# Fitting a nanobody to a charged patch on a HAD family hydrolase

How does a protein grip a surface where charged and oily groups sit side by side? The target here, a HAD family hydrolase from Actinomycetes, presents arginines and aspartates among small hydrophobic patches, spread over helices, strands and loops. Covering the oily parts is generally favorable, but pulling water away from a charge has a cost that a binder must somehow repay.

The target sequence: MRGLIVDYFGVLDGTEEDRESWREIFIGARANDVRLAVLSNEPEGPGADRVREDARAYGIDHVVLSGLTGVEKPDPEAFLEAARRLELEPRECVMVDDAIENVLGAVQTGMIGVFYQVFDRAAVEIRGLLGLDEAV

The starting nanobody: EVKLVESGGGLVQPGGSLRLSCAASGFAVSKNFMGWYRQTPGKQRDLVADIMKSGYTFYGDSVKGRFTISRDNTKNTVYLQMNSLKPEDTAVYYCARIVAKRFGVEYYWGQGTQVTVSS

Here is the predicted structure of the unmutated complex.
């Protein structure tokens, strides 16, 4: 996979321990030539500002917010816009989201969906998809 | 043997420019995730800029719009063009090769080059 698209709320806004683990995944992903984006249903305002600030701290290049695009997950256009900003086809992208309807919406565009429930379970799947799970 | 040698540091006045070079041997810069980090005494190394194998770049907020990372694959060299330099840019600048590992990343560092921005 060449793209990793991640929801913010319920995924990246957790404990400091989880945040540090995400930073390690994101650096490893970029080292493996994987492009990064945040895709969030968030109106303009303090919440959107926080999403932008935290994405920069994670080293994430693109922040796609519904308040700017005018389209929300699970609308297919939300996922297609994120892929377009990464300059990738949907089939090259992984979408990670804690809402099953958003995961299903991403899959309908041709992306691989990861339903986020707990970090450790999701991390195994994400590392496998990005080629980060084997040190041979 | 993998080796990184930084050069181009020095003393410069505020508003000035410098170009740092990182000559690599033992691997191809075009096939690796490369970056520039900087460190002041008593602090951790901070990301300045990096460049992915594909050529895709990322910049730290404090340098975005002023610094440019690039590479010359025929010279196997990564550059950092530093414009509009400020006293806050004073640091030791390190070139890094960053390699994904099973449970994280590994950094391979050069020896660093000092940049001092002062009147």

Residues are numbered sequentially along each chain, rather than by an antibody scheme. All structures and all gains or losses in binding are computed predictions, with no measurement to confirm them.

In the starting model, the nanobody's CDR2 loop supplies much of the interface. Its Asp50 forms a salt bridge with target Arg30, its Ser54 hydrogen-bonds to target Asp33, and its Met52, Lys53, Tyr56 and Phe58 pack nearby. Phe33 of CDR1 lies against target Arg30 and Ala31, while CDR3 reaches target Ile27, Gly28 and the C-terminal tail. Each round makes one or two replacements in the best design so far, called the reference.

## Around the salt bridge

What happens when binder Asp50 loses its side chain in D50G? The modelled interaction gets much weaker. Aspartate offers a negative carboxylate to the positive guanidinium of target Arg30, whereas glycine offers nothing and makes the backbone more flexible. The variant has no reliable docked position, so the lost salt bridge is a likely explanation rather than a visible one.

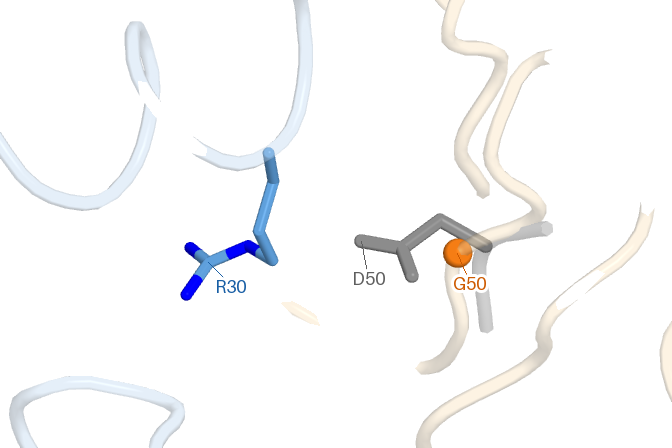
D50G beside target Arg30, with the old side chain in gray, the new residue in orange and target residues in blue. The close-ups each come from a single predicted structure, whose polar contacts are dashed; the description keeps to bonds found in a majority of the models.

How does the nanobody respond to D50Q together with Y56R? Again the predicted interaction is far weaker, and no dependable pose emerges. Glutamine can form hydrogen bonds but lacks the charge that pairs with target Arg30. Arginine, meanwhile, replaces a ring that rests on target His62 and hydrogen-bonds to it. Either loss could matter.

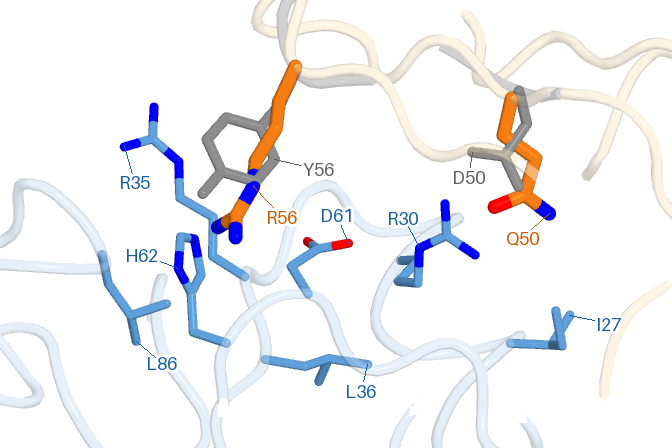
D50Q and Y56R laid onto the earlier design's pose, with target residues including Arg30, Arg35 and His62.

What if Y56R comes with F33P instead? This pair also greatly weakens the modelled interaction, leaving the binding geometry uncertain. Binder Asp50 remains, but the rings covering target Arg30, Ala31 and His62 are gone, and proline may distort the backbone of CDR1. The effects cannot be separated, and the starting design remains the reference.

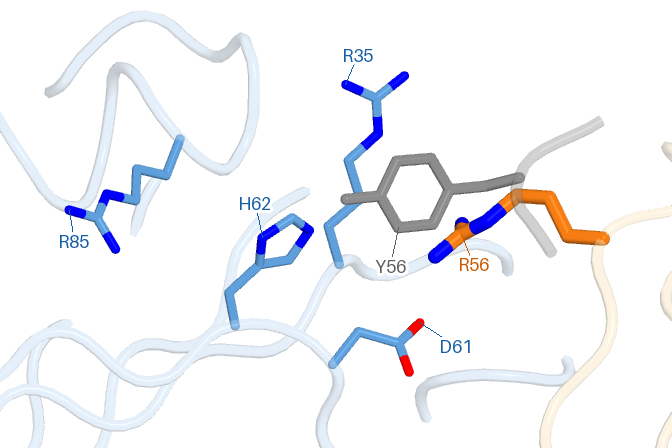
Y56R near target Arg35, Asp61, His62 and Arg85.

## Along CDR2 and across to CDR3

What does K53M do on its own? The modelled interaction gets stronger, and this design becomes the reference. Methionine packs against target Asp33 just as lysine did. The lysine made no salt bridge there, so an uncharged chain of similar length may provide the packing at a lower cost in shed water.

Contacts shift elsewhere too. Binder Phe33 gains target Ile27, binder Phe103 gains target Arg127, and binder Ala100 moves from target Gly28 to Ala31. Some of the benefit may therefore come from how the whole nanobody sits.

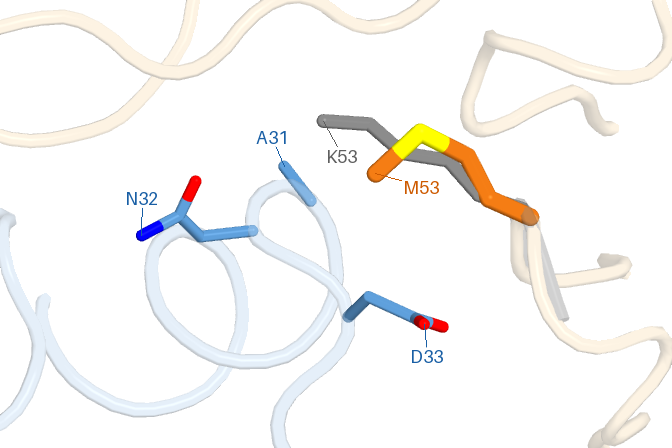
K53M beside target Ala31, Asn32 and Asp33.

With Met53 in place, what comes of F58Y and F103L? The result is a much weaker predicted interaction with no trustworthy pose. Binder Phe58 fits against target Arg30, Gly59 and Asp61, where an added hydroxyl might be crowded or lack a partner. Leucine at 103 removes the ring lying on target Arg127. Either change could be responsible, and neither is kept.

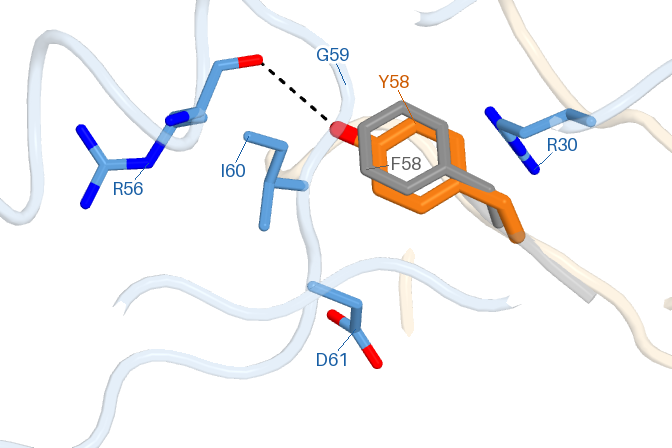
F58Y among target Arg30, Arg56, Gly59, Ile60 and Asp61.

How do two larger side chains, S54N and Y107W, fare? The modelled interaction weakens, so the reference stands. Asparagine preserves serine's hydrogen bonding to target Asp33 and adds packing, while tryptophan settles against target Ile27, which tyrosine only grazed. However, the three contacts that appeared with K53M disappear, and binder Ala100 returns to target Gly28. Closer local contact may come at the expense of the overall fit.

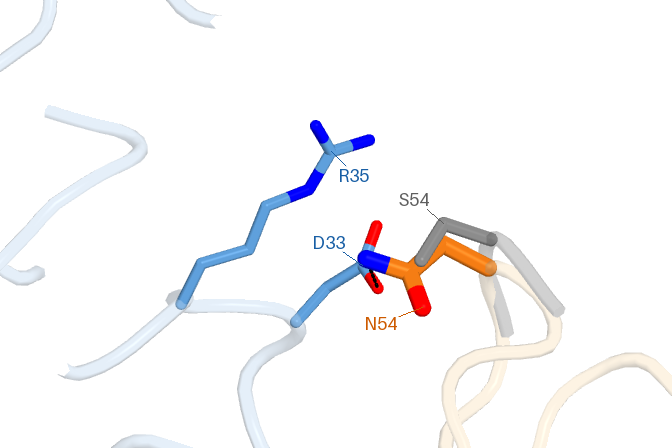
S54N next to target Asp33 and Arg35.

What about a smaller residue in CDR3, with Y107L alone? The predicted interaction becomes far weaker, and the nanobody cannot be placed with confidence. Binder Tyr107 scarcely reaches target Ile27, so its contacts do not explain the loss. Perhaps an aromatic ring here supports the shape of CDR3.

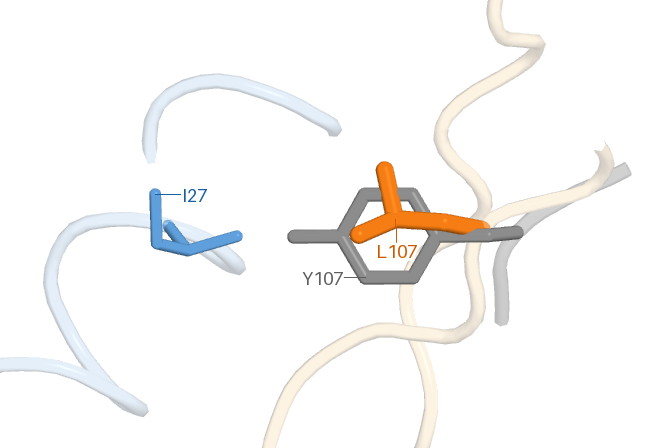
Y107L near target Ile27.

Where does the combination of M52Y and A100T lead? It leads to a much weaker modelled interaction, again without a settled pose. Flexible binder Met52 fits among target Arg30, Asp33 and Val34, and small binder Ala100 sits against target Ala31. A rigid ring or a branched threonine could crowd these spots, though this round cannot say which does.

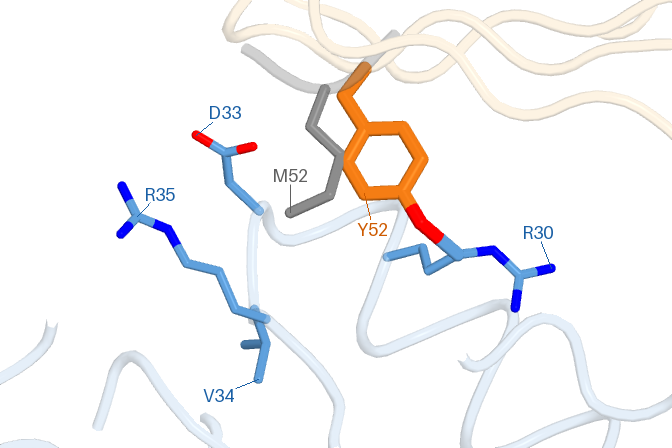
M52Y beside target Arg30, Asp33, Val34 and Arg35.

## CDR1 and the target helix

What follows from two new tyrosines, F33Y and M53Y? The interaction is predicted to be far weaker, and no convincing complex forms. Binder Phe33 lies on target Ile27, Arg30 and Ala31, where a hydroxyl could be costly to bury. Position 53 trades an adaptable chain against target Asp33 for a bulky ring. Both are plausible causes, and the reference still carries only K53M.

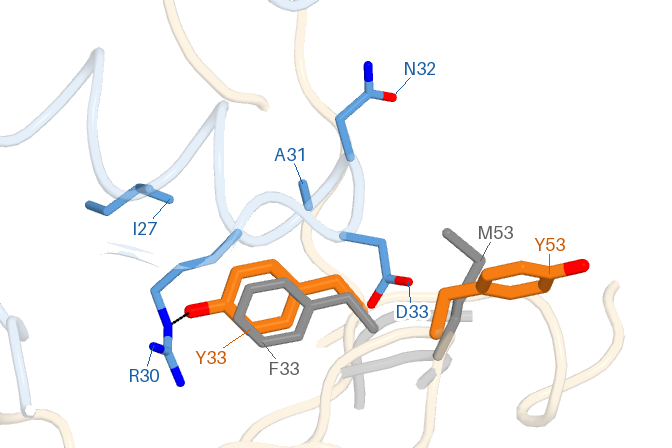
F33Y and M53Y with target Ile27, Arg30, Ala31, Asn32 and Asp33.

And what follows from F33L with E106A? The modelled interaction strengthens, and both replacements join Met53 in the reference. Leucine touches the same target Ile27, Arg30 and Ala31 as phenylalanine, so this patch does not appear to need a ring. Binder Ala100 also shifts from target Ala31 to Gly28, as it did in a losing round, which makes that shift a poor guide by itself.

Neither glutamate nor alanine at binder position 106 makes lasting contact with the target. Removing a charge could still affect the loop or its electrostatics, so the gain belongs to the pair.

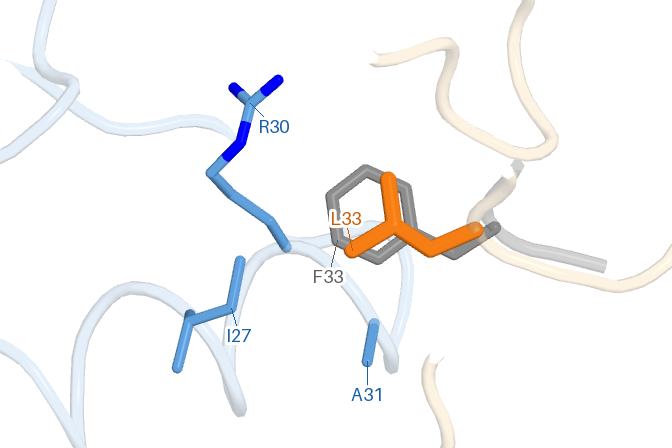
F33L against target Ile27, Arg30 and Ala31.

## CDR2 and the target strands

How does Y56W change the picture? It makes the modelled interaction stronger and is carried forward. In the reference, binder Tyr56 now lies against target Arg35 and hydrogen-bonds to target Glu87. Tryptophan gives up that bond but spreads across target Arg35, His62, Leu86 and Glu87. Its broad indole can cover both hydrophobic groups and the carbon stems of charged residues, which probably outweighs the lost bond.

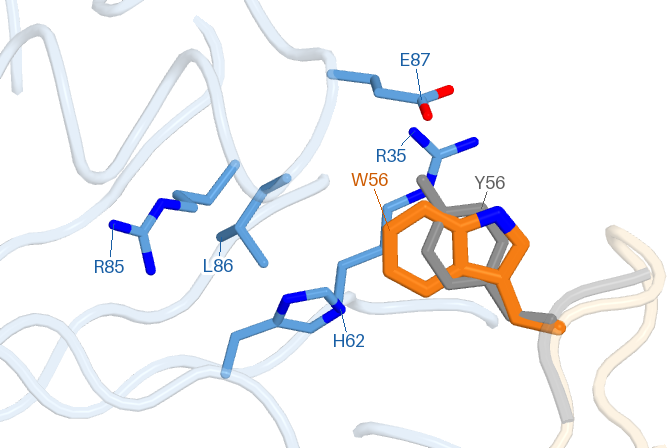
Y56W among target Arg35, His62, Arg85, Leu86 and Glu87.

What does the polar replacement M52Q bring? The predicted interaction stays about the same, and methionine is retained. Glutamine still packs against target Arg30 and Asp33, and it hydrogen-bonds to Asp33 and to the backbone of target Val34 in place of packing on that valine. The new bonds may only just repay the cost of taking an amide out of water.

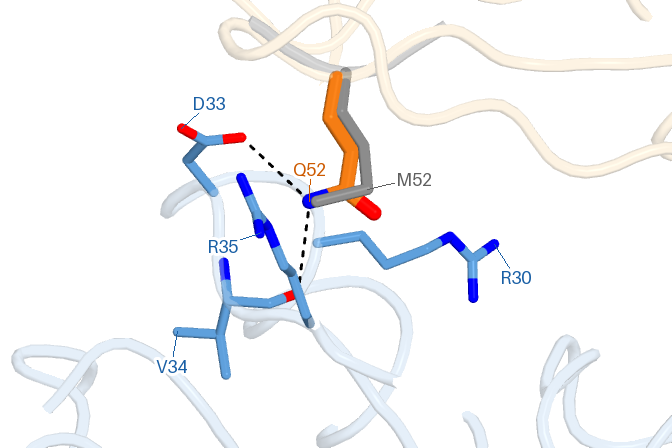
M52Q with target Arg30, Asp33, Val34 and Arg35.

What is the effect of W56R combined with K101L? The modelled interaction weakens sharply. Arginine forms salt bridges with target Asp33 and Asp61, but it gives up most of tryptophan's coverage and lies against the like charge of target Arg35. Binder Met52 and Phe58 also lose their packing on those two aspartates.

In CDR3, Lys101 had rested on target Val136, whereas leucine only brushes target Leu132. The blame cannot be divided, but new salt bridges evidently do not guarantee a better prediction.

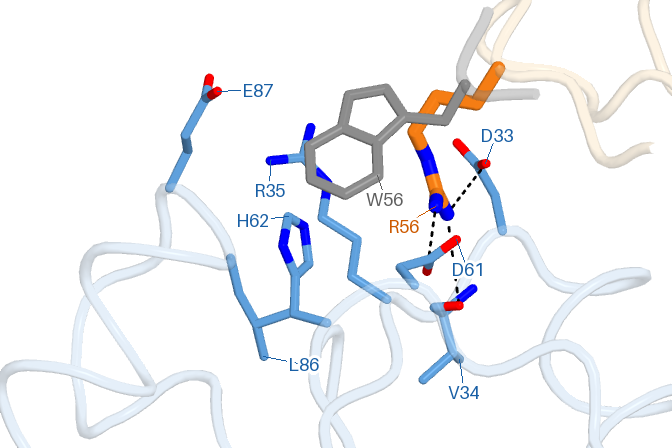
W56R among target residues including Asp33, Arg35, Asp61 and His62.

## The CDR3 rim and the central arginine

Does it matter if binder Tyr107 loses its hydroxyl in Y107F? The modelled interaction is essentially unchanged, and tyrosine stays. Phenylalanine packs more fully on target Ile27 without a clear benefit. Set beside the leucine result, this suggests that the ring matters more than the hydroxyl.

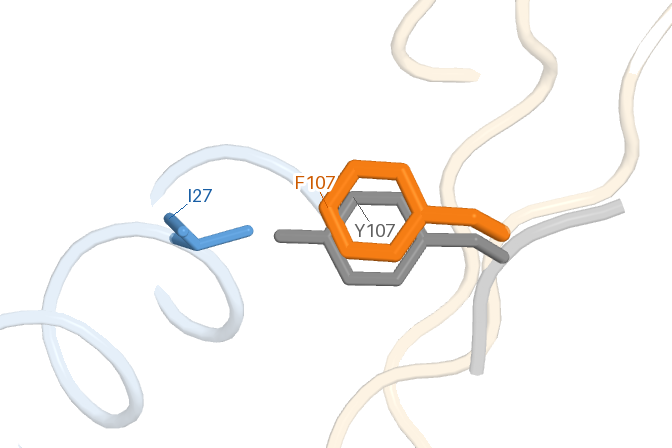
Y107F beside target Ile27.

What about exchanging one positive residue for another in K101R? The predicted interaction holds roughly steady, so the reference keeps lysine. Both side chains lie against target Val136, and the larger guanidinium finds no additional partner.

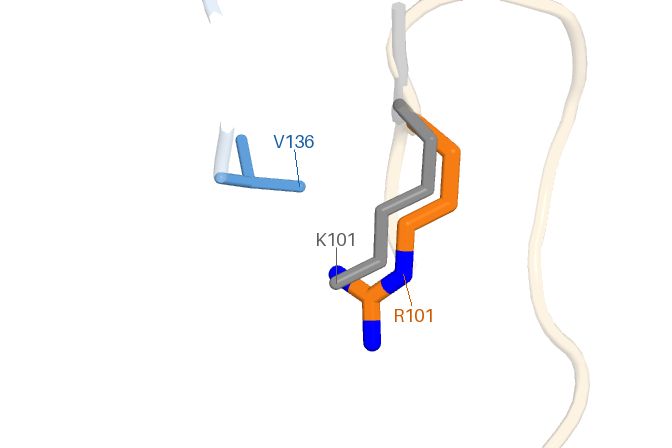
K101R next to target Val136.

How does D50P fare? The modelled interaction gets much weaker, with no reliable pose, and aspartate is kept. Proline cannot pair with target Arg30 and may also strain the backbone. Like glycine and glutamine before it, it removes the negative charge, which is the simplest shared explanation.

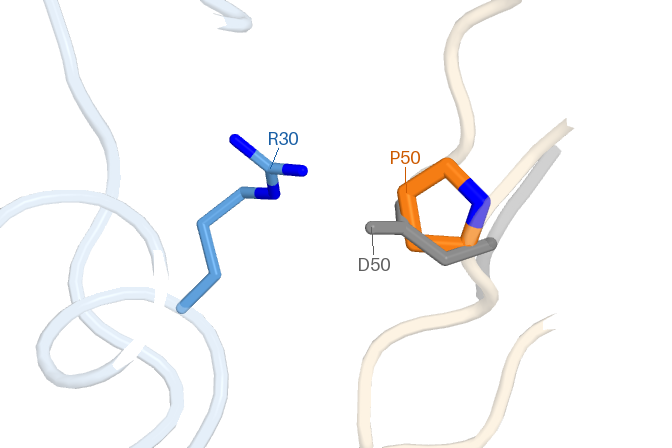
D50P laid onto the earlier design's pose, beside target Arg30.

## What this surface asks of a binder

The best design carries F33L, K53M, Y56W and E106A, and its predicted interaction is far stronger than that of the starting nanobody.

Its sequence: EVKLVESGGGLVQPGGSLRLSCAASGFAVSKNLMGWYRQTPGKQRDLVADIMMSGWTFYGDSVKGRFTISRDNTKNTVYLQMNSLKPEDTAVYYCARIVAKRFGVAYYWGQGTQVTVSS

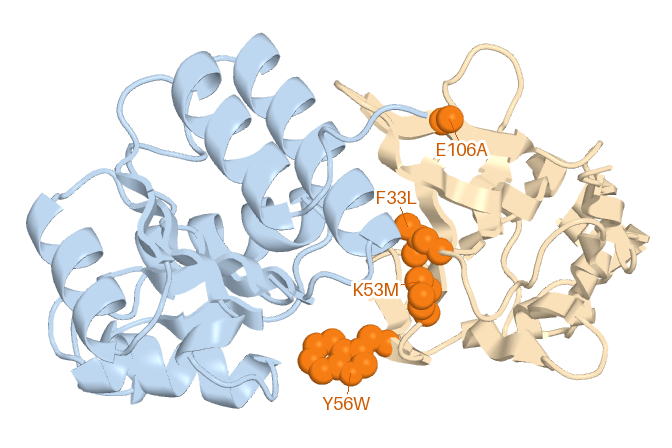
The final complex, with the target in pale blue, the binder in pale orange and side chains that differ from the start as orange spheres.

The predictions favor a few polar anchors surrounded by well-fitted hydrophobic side chains. Binder Asp50 pairs with target Arg30, Ser54 hydrogen-bonds to target Asp33, and the binder's framework Asp61, never varied, pairs with target Arg56. Around them, the favored binder has a broad tryptophan at 56, methionine at 53 and a flexible, unbranched methionine or glutamine at 52. It keeps Phe58 and places leucine at 33 against the helix, a gain seen only alongside Ala106. At the rim, lysine or arginine suits 101, and tyrosine or phenylalanine suits 107.

The models argue most directly against removing the charge at 50 or the ring at 107. Arginine at 56, proline at 33, and tyrosine at 33, 52, 53 or 58 also appear only in designs predicted to be much weaker, although always with a second replacement. Here, preserving the central salt bridge and refining the packing around it does more for predicted binding than adding polar contacts.